# Redesigning a minibinder for ribosomal RNA small subunit methyltransferase D

The target was ribosomal RNA small subunit methyltransferase D from Pseudomonadota.

Target sequence: MNKNKSGSRNQLRIIAGKWRGRKLAFPDVDGLRPTTDRVRETLFNWLQPVVSGAHCLDLFAGSGALGWEALSRGAAHVTMVDRHPCVIEQLKKHIVLLGDKGARCIQADGLKFLNGSGKSYDIVFLDPPFQAGLLKGCIDMLYRKNYLETGARVYIEHDKSEALPEIPPNWQLSRSKQAGHVGYHLFIVL

Starting minibinder: EDDAERFRRVLARAERIAAAAGGNLTDRQQRKARRFLAVMRLLLHLLGRVSEASSDEATRRRRERSLRRMFIRSFAKLEELVRQ

Co-folded model of the target and the binder:
């Protein structure tokens, strides 16, 4: 039983791109649930037309699964935000391990980060902790403030038991899928 | 006259404007231009789908006006980008 605990539960694997096959450790933090390989592969197939050269925001970075995959596939920059200091420490270790210059790690609450001033992004990942009630506030802030380029993609992941909040009128649904109890959706900002 | 055909002509003009500016744009500006064009293409597609929908006339007209406004805005953003 110790063998199953030591390695495979707390690692993510980069699926494609310049770091294909690399394994990255992530901290054992309550509520940390990395996106599955299947969901991540599907998402990045959807993002293939736009990921190269993109400036990305991973507002609830966690293990970094989405942000590192984006950089591996050619994103120019990823801002990774997480409130947990141990998460941020691990992400900074990943920067050193990978030799990357495109990632920026910010310890912050996701809503407070959006309440500040910032730059606009081409891709935004919204994968907040389930049951936390954060999704509506994040969507409202992204819509009202200058965080989204025209043609930007917004990825939303949620538990199926939670209704998706009202989507802004200029966010066009592009892709939608379910995997187990998770619903995940990609929007294009018009 | 066909509204979609008018916007197809505007899109073709937008594509020529972006191509003519090409080498004078930074990599970031080139990505923005491609995204404006992609949004314009998507809006044209959506505009065609609204005319095929079996929604009521008032709802259809509101959606059409919204899509046209977004299309014109994207064209204006492309023109502004190229002018800089």
């Amino acid at each position: 039983m110790n063998k199953n605990k030591s390695g495979s539960r707390n690692q993510l694997r980069i699926i494609a791109g310049k770091w294909r096959g690399r394994k990255l450790a992530f901290p054992d933090v309550d509520g940390l649930r990395p996106t599955t390989d299947r969901v991540r592969e599907t998402l990045f197939n959807w993002l293939q037309p736009v990921v190269s050269g993109a400036h990305c925001l991973d507002l609830f970075a966690g293990s970094g699964a989405l942000g590192w995959e984006a950089l591996s596939r050619g994103a120019a920059h990823v801002t990774m935000v997480d409130r947990h200091p141990c998460v941020i420490e691990q992400l900074k270790k990943h920067i050193v391990l990978l030799g990357d210059k495109g990632a920026r790690c910010i310890q912050a609450d996701g809503l407070k980060f959006l309440n500040g001033s910032g730059k606009s992004y081409d891709i935004v990942f919204l994968d907040p902790p389930f049951q936390a009630g954060l999704l509506k506030g994040c969507i409202d802030m992204l819509y009202r403030k200058n965080y989204l380029e025209t043609g930007a993609r917004v990825y939303i992941e949620h538990d199926k038991s939670e209704a998706l909040p009202e989507i802004p009128p200029n966010w066009q649904l592009s892709r939608s899928k379910q995997a187990g109890h998770v619903g995940y959706h990609l929007f294009i900002v018009l | 006259e066909d509204d979609a055909e008018r916007f197809r002509r505007v899109l073709a003009r937008a594509e020529r404007i972006a191509a003519a500016a090409g080498g004078n744009l930074t990599d970031r500006q080139q990505r923005k231009a491609r995204r404006f064009l992609a949004v314009m293409r998507l809006l044209l597609h959506l505009l065609g789908r609204v005319s095929e929908a079996s929604s009521d006339e008032a709802t259809r007209r509101r959606r059409e006006r919204s899509l046209r406004r977004m299309f014109i805005r994207s064209f204006a953003k492309l023109e502004e980008l190229v002018r800089q």

Every structure and outcome here was predicted by computer, and none was confirmed by experiment.

## Round 1: R31→H + M70→Y

R31→H + M70→Y, on the binder's second and third helices, was predicted to be advantageous. Arginine had packed against target G53 and hydrogen-bonded to its backbone. Histidine bonded to the backbone of target S52 instead, touching G53 and D122, while binder R35 lost its packing against D122. Tyrosine, like methionine, lay against target N170 and L190. Neither replacement could take sole credit, and the pair became the incumbent, the design to beat.

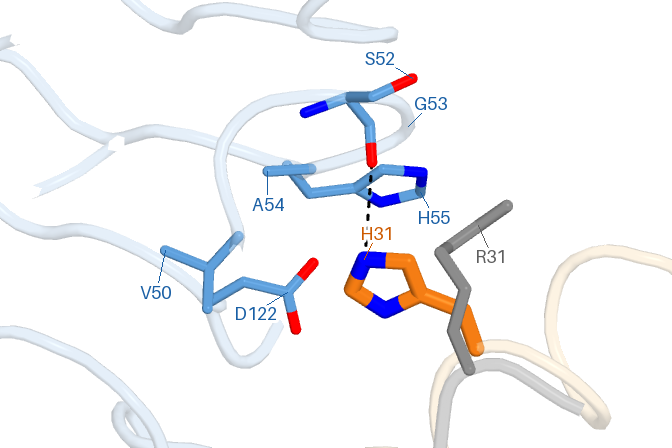
R31→H near target S52, G53 and D122, with the old side chain gray, the new one orange and target residues blue. Throughout, dashed lines are the polar contacts of just the one model drawn; some don't hold up in repeat predictions, and the text doesn't count them.

## Round 2: H31→A + Y70→H

H31→A + Y70→H was predicted to be severely damaging. The binder could no longer be placed reliably on the target. Shrinking both side chains may have cost packing against target G53, D122 and L190, and the incumbent stayed.

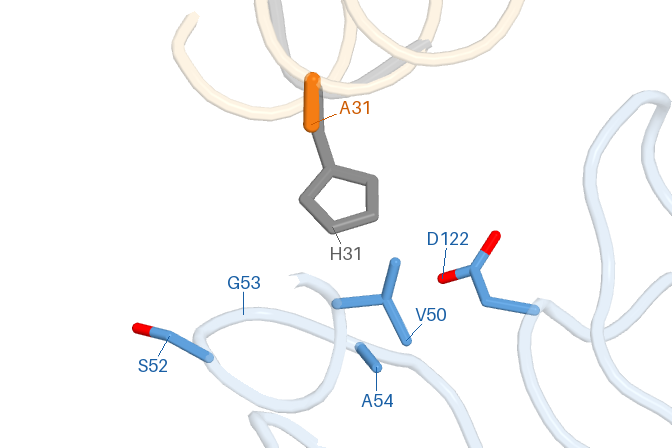
H31→A, overlaid on the incumbent's pose, near target S52, G53 and D122.

## Round 3: Y70→F

Y70→F was predicted to be tolerated, with no real gain. Phenylalanine still rested on target N170 and L190, although binder H31 lost its packing against target G53. So the hydroxyl seemed dispensable, but the incumbent kept tyrosine.

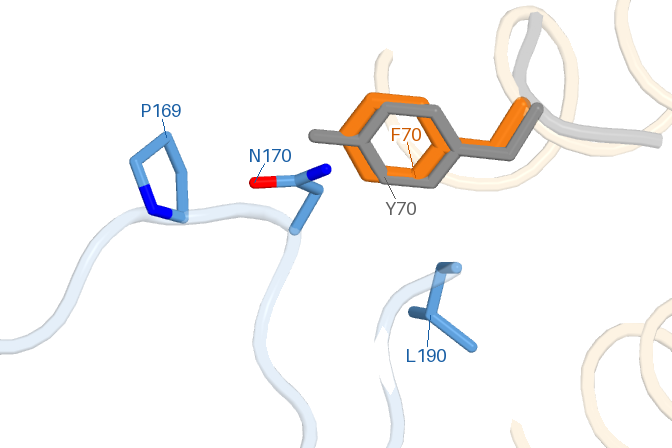
Y70→F beside target P169, N170 and L190.

## Round 4: H31→R + R73→G

The prediction for H31→R + R73→G was a strongly destabilized complex, and both were dropped. No trustworthy arrangement emerged. Binder R73 had hydrogen-bonded to the backbone of target L190. Since the starting design had accommodated arginine at 31, suspicion fell on glycine, which can loosen a helix, though its effect was not isolated.

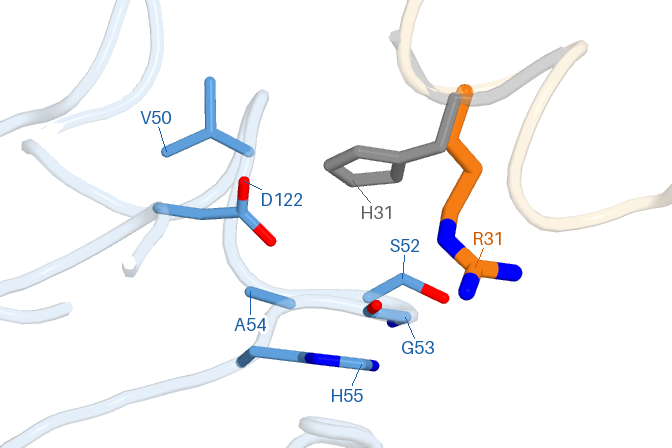
H31→R, superimposed on the incumbent's pose, near target S52, G53 and D122.

## Round 5: K32→R

K32→R, on the second helix, was predicted to stabilize the complex. Lysine had only grazed target E149, whereas arginine packed against it and formed a salt bridge. Binder R35 also regained its packing against target D122. With the charge unchanged, the gain probably came from arginine's longer reach and broader tip. R32 joined the incumbent.

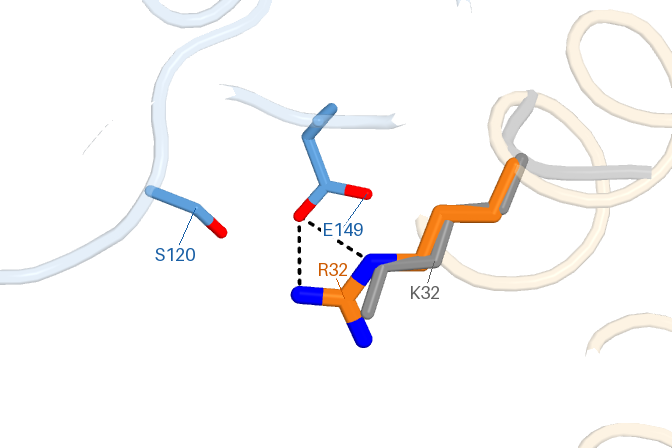
K32→R with target S120 and E149.

## Round 6: R28→K + Y70→T

R28→K + Y70→T was predicted to be highly damaging and was discarded. The binder's placement became uncertain. Its R28 had lain against target H55 and formed salt bridges with D122 and E149, a network lysine might struggle to span. Threonine, for its part, may have been too short to cover target N170 and L190.

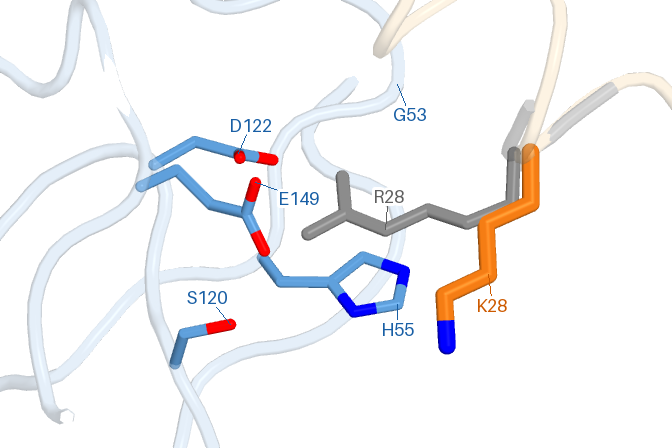
R28→K, overlaid on the incumbent's pose, near target H55, D122 and E149.

## Round 7: F36→L + H45→D

Next came F36→L + H45→D, both on the second helix, and the pair was predicted to be advantageous. Leucine packed against target T150 as phenylalanine had, and neither residue at 45 made a lasting target contact. The contacts did not explain the gain, but both replacements were carried forward.

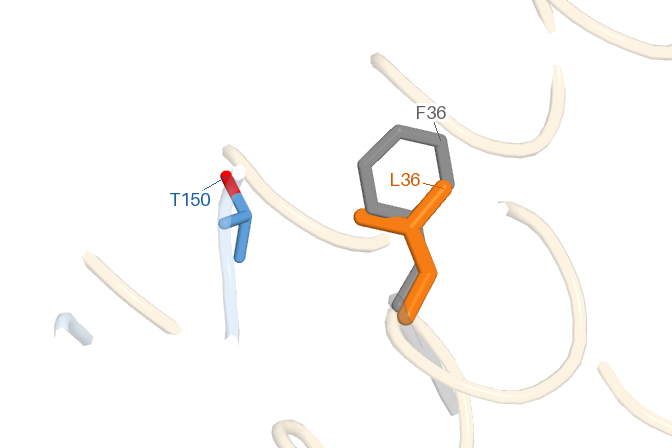
F36→L beside target T150.

## Round 8: N24→R

N24→R was predicted to be neutral. Neither side chain at this first-helix position engaged the target steadily, so the added charge apparently found no partner. The incumbent stood.

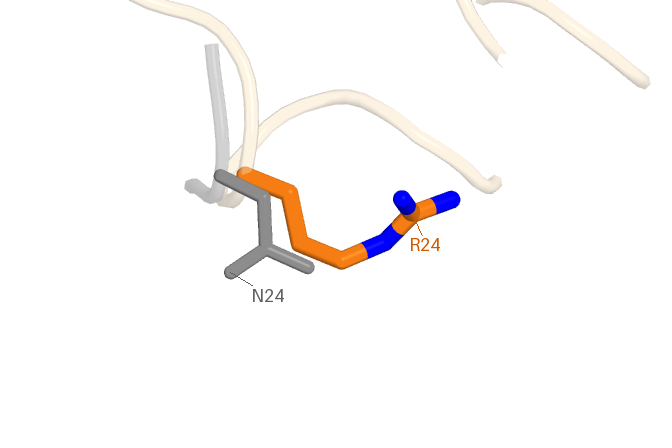
N24→R, with no target residue close enough to draw.

## Round 9: H31→Y

With H31→Y, the complex was predicted to become more stable. Tyrosine kept the packing against target G53 and D122, added V50 and A54, and moved the backbone hydrogen bond from S52 to V50. Its larger ring plausibly filled this loop surface better. Farther away, binder R63 gained a hydrogen bond to the backbone of target P169. Y31 entered the incumbent.

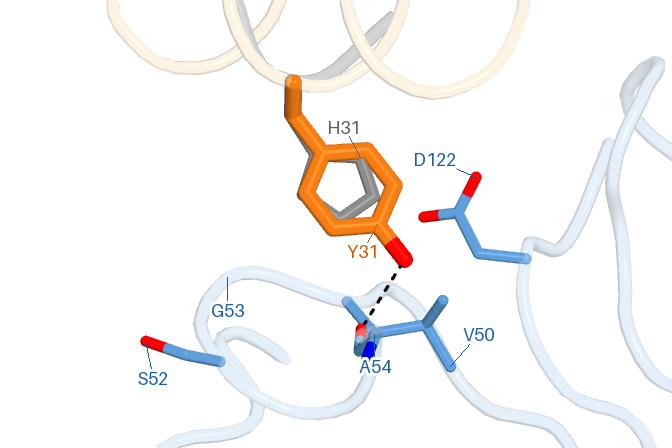
H31→Y among target V50, S52, G53, A54 and D122.

## Round 10: R8→Q + L43→I

R8→Q + L43→I was predicted to be tolerated, without benefit. Position 8, on the first helix, had no steady target contact either way. At 43, leucine had packed against target L190, while isoleucine merely brushed it, apparently at little cost. Neither was kept.

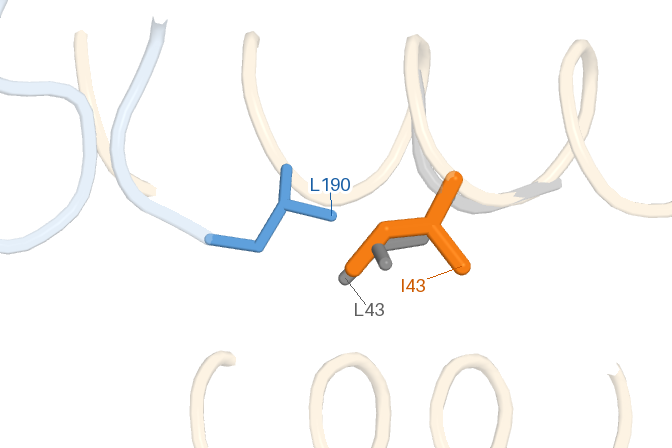
L43→I beside target L190.

## Round 11: S74→A + F75→E

On the third helix, S74→A + F75→E was predicted to make little difference. Alanine gave up serine's faint touch on target T150, and position 75 stayed out of steady contact. Binder R32 lost its packing against target E149, and binder R73 its bond to target L190, without an evident penalty. The incumbent remained.

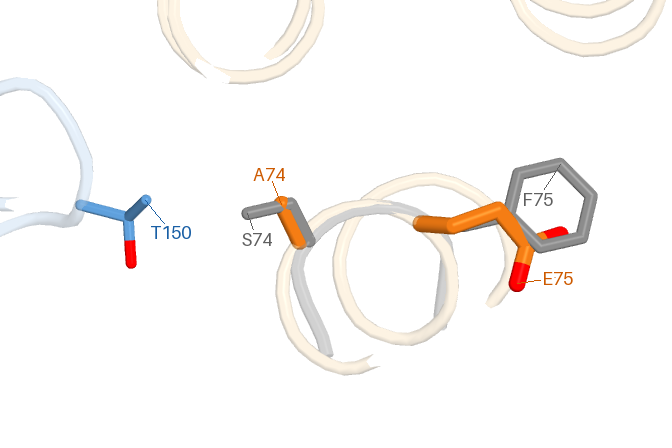
S74→A + F75→E with target T150.

## Round 12: V10→E

V10→E was predicted to be tolerated but was not adopted. It exchanged a hydrophobic side chain for a charged one on the first helix, where neither made consistent contact with the target.

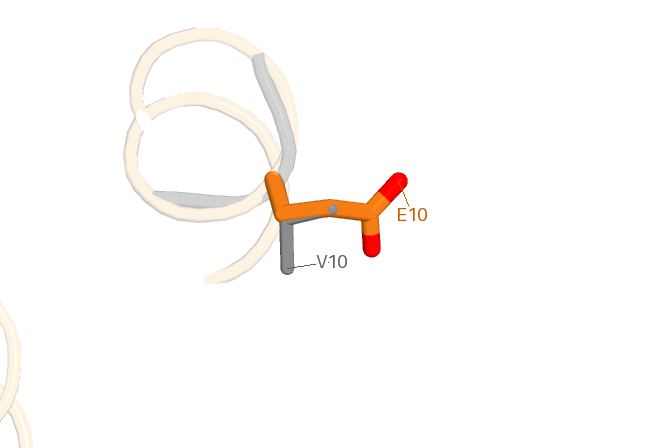
V10→E, with no target residue near enough to show.

## Round 13: Y31→W + L46→W

Y31→W + L46→W was predicted to destabilize the complex greatly. Tryptophan at 31 lost the packing against target V50, and its hydrogen bond shifted back to S52. At 46, tryptophan retained target Q172 and also reached L190. Meanwhile, binder L42 and R73 lost their contacts with L190, and binder R63 lost its bond to target P169. One or both bulky rings may have nudged the helices out of position, and neither was retained.

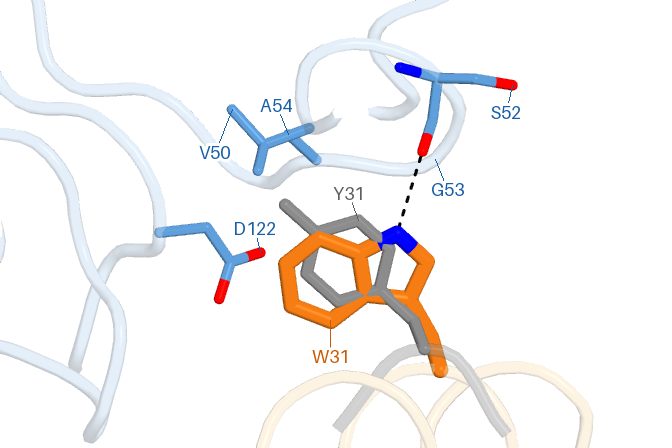
Y31→W among target V50, S52, G53, A54 and D122.

## Round 14: R35→I + E79→R

R35→I + E79→R was predicted to be very damaging and was set aside. No dependable binding geometry was found. In the incumbent, R35 packed against target V50, despite sitting near the like charge of target R153. Binder E79 had no steady target contact, which made the replacement at 35 the likelier cause, though an unproven one.

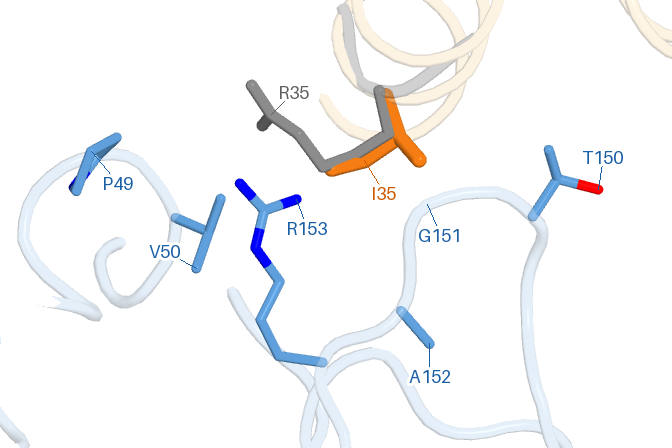
R35→I, superimposed on the incumbent's pose, near target V50 and R153.

## Round 15: R35→Y + Y70→K

Severe destabilization was predicted for R35→Y + Y70→K, so the incumbent held. The binder had no convincing seat on the target. A rigid ring may have fitted poorly beside target V50, or lysine may have been a poor substitute for the ring against target N170 and L190.

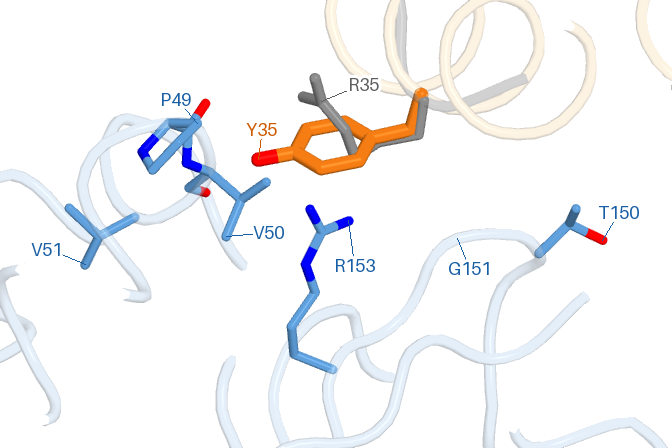
R35→Y, overlaid on the incumbent's pose, near target P49, V50 and R153.

## Round 16: R73→N

R73→N was predicted to be tolerated. Asparagine lost the hydrogen bond to the backbone of target L190 and made no steady contact in its place. That bond therefore looked optional, and its loss alone was unlikely to explain round 4. Arginine stayed.

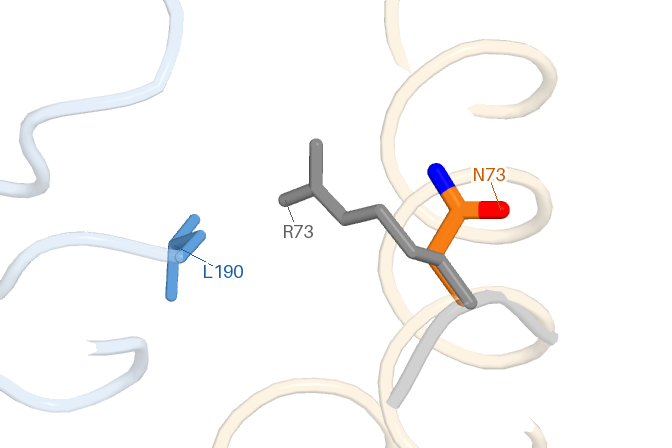
R73→N with target L190.

## Round 17: I72→L

I72→L left the predicted stability essentially unchanged. These similar hydrophobic residues on the third helix both lacked a regular partner on the target, and the incumbent kept isoleucine.

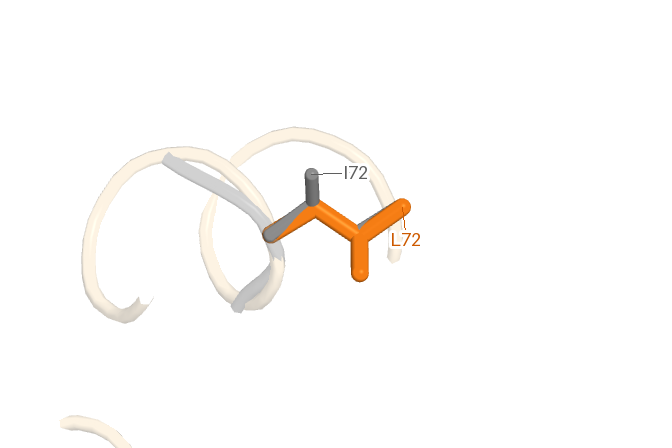
I72→L, with no target residue within drawing range.

## Round 18: R32→E + R35→D

R32→E + R35→D was predicted to be severely damaging and was rejected. The two charge reversals left no reliable model of the complex. Glutamate at 32 would have faced target E149, likely turning a salt bridge into repulsion. Aspartate at 35 might have attracted target R153, but probably offered less packing against V50.

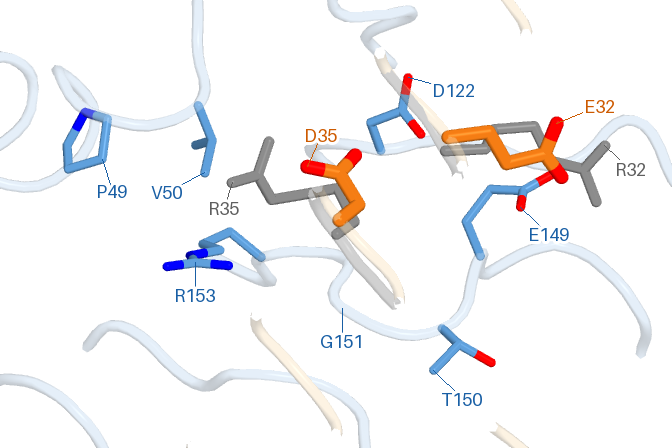
R32→E + R35→D, overlaid on the incumbent's pose, near target V50, D122, E149 and R153.

## The final design: R31→Y + K32→R + F36→L + H45→D + M70→Y

The incumbent from round 9 finished best. Its interface was confidently modelled, and its complex was predicted to be far more stable than the starting one.

Final sequence: EDDAERFRRVLARAERIAAAAGGNLTDRQQYRARRLLAVMRLLLDLLGRVSEASSDEATRRRRERSLRRYFIRSFAKLEELVRQ

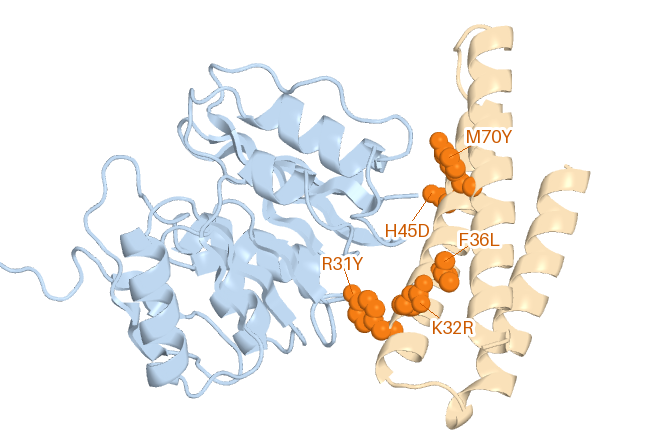
The whole final complex, with the target pale blue, the binder pale orange and side chains that differ from the start as orange spheres.

So what did this target want? On the binder's second helix, the predictions favored tyrosine at 31, against the target loop from V50 to A54, and arginine at 32, paired with target E149. Each had been isolated by a single replacement. Less directly, they favored keeping arginine at 28, by target D122 and E149, and at 35, against target V50.

Hydrophobic binder residues L36, V39, L42, L43 and L46 covered target T150, I188, L190 and Q172. On the third helix, either tyrosine or phenylalanine suited position 70, while binder R63, R73 and K77 supplied hydrogen bonds, with that of R73 apparently dispensable.

The predictions disfavored acids at 32 and 35 together, tryptophans at 31 and 46 together, and the pairs that removed R35, put glycine at 73, or put histidine, threonine or lysine at 70. All were double replacements, so the warnings applied most firmly to those combinations.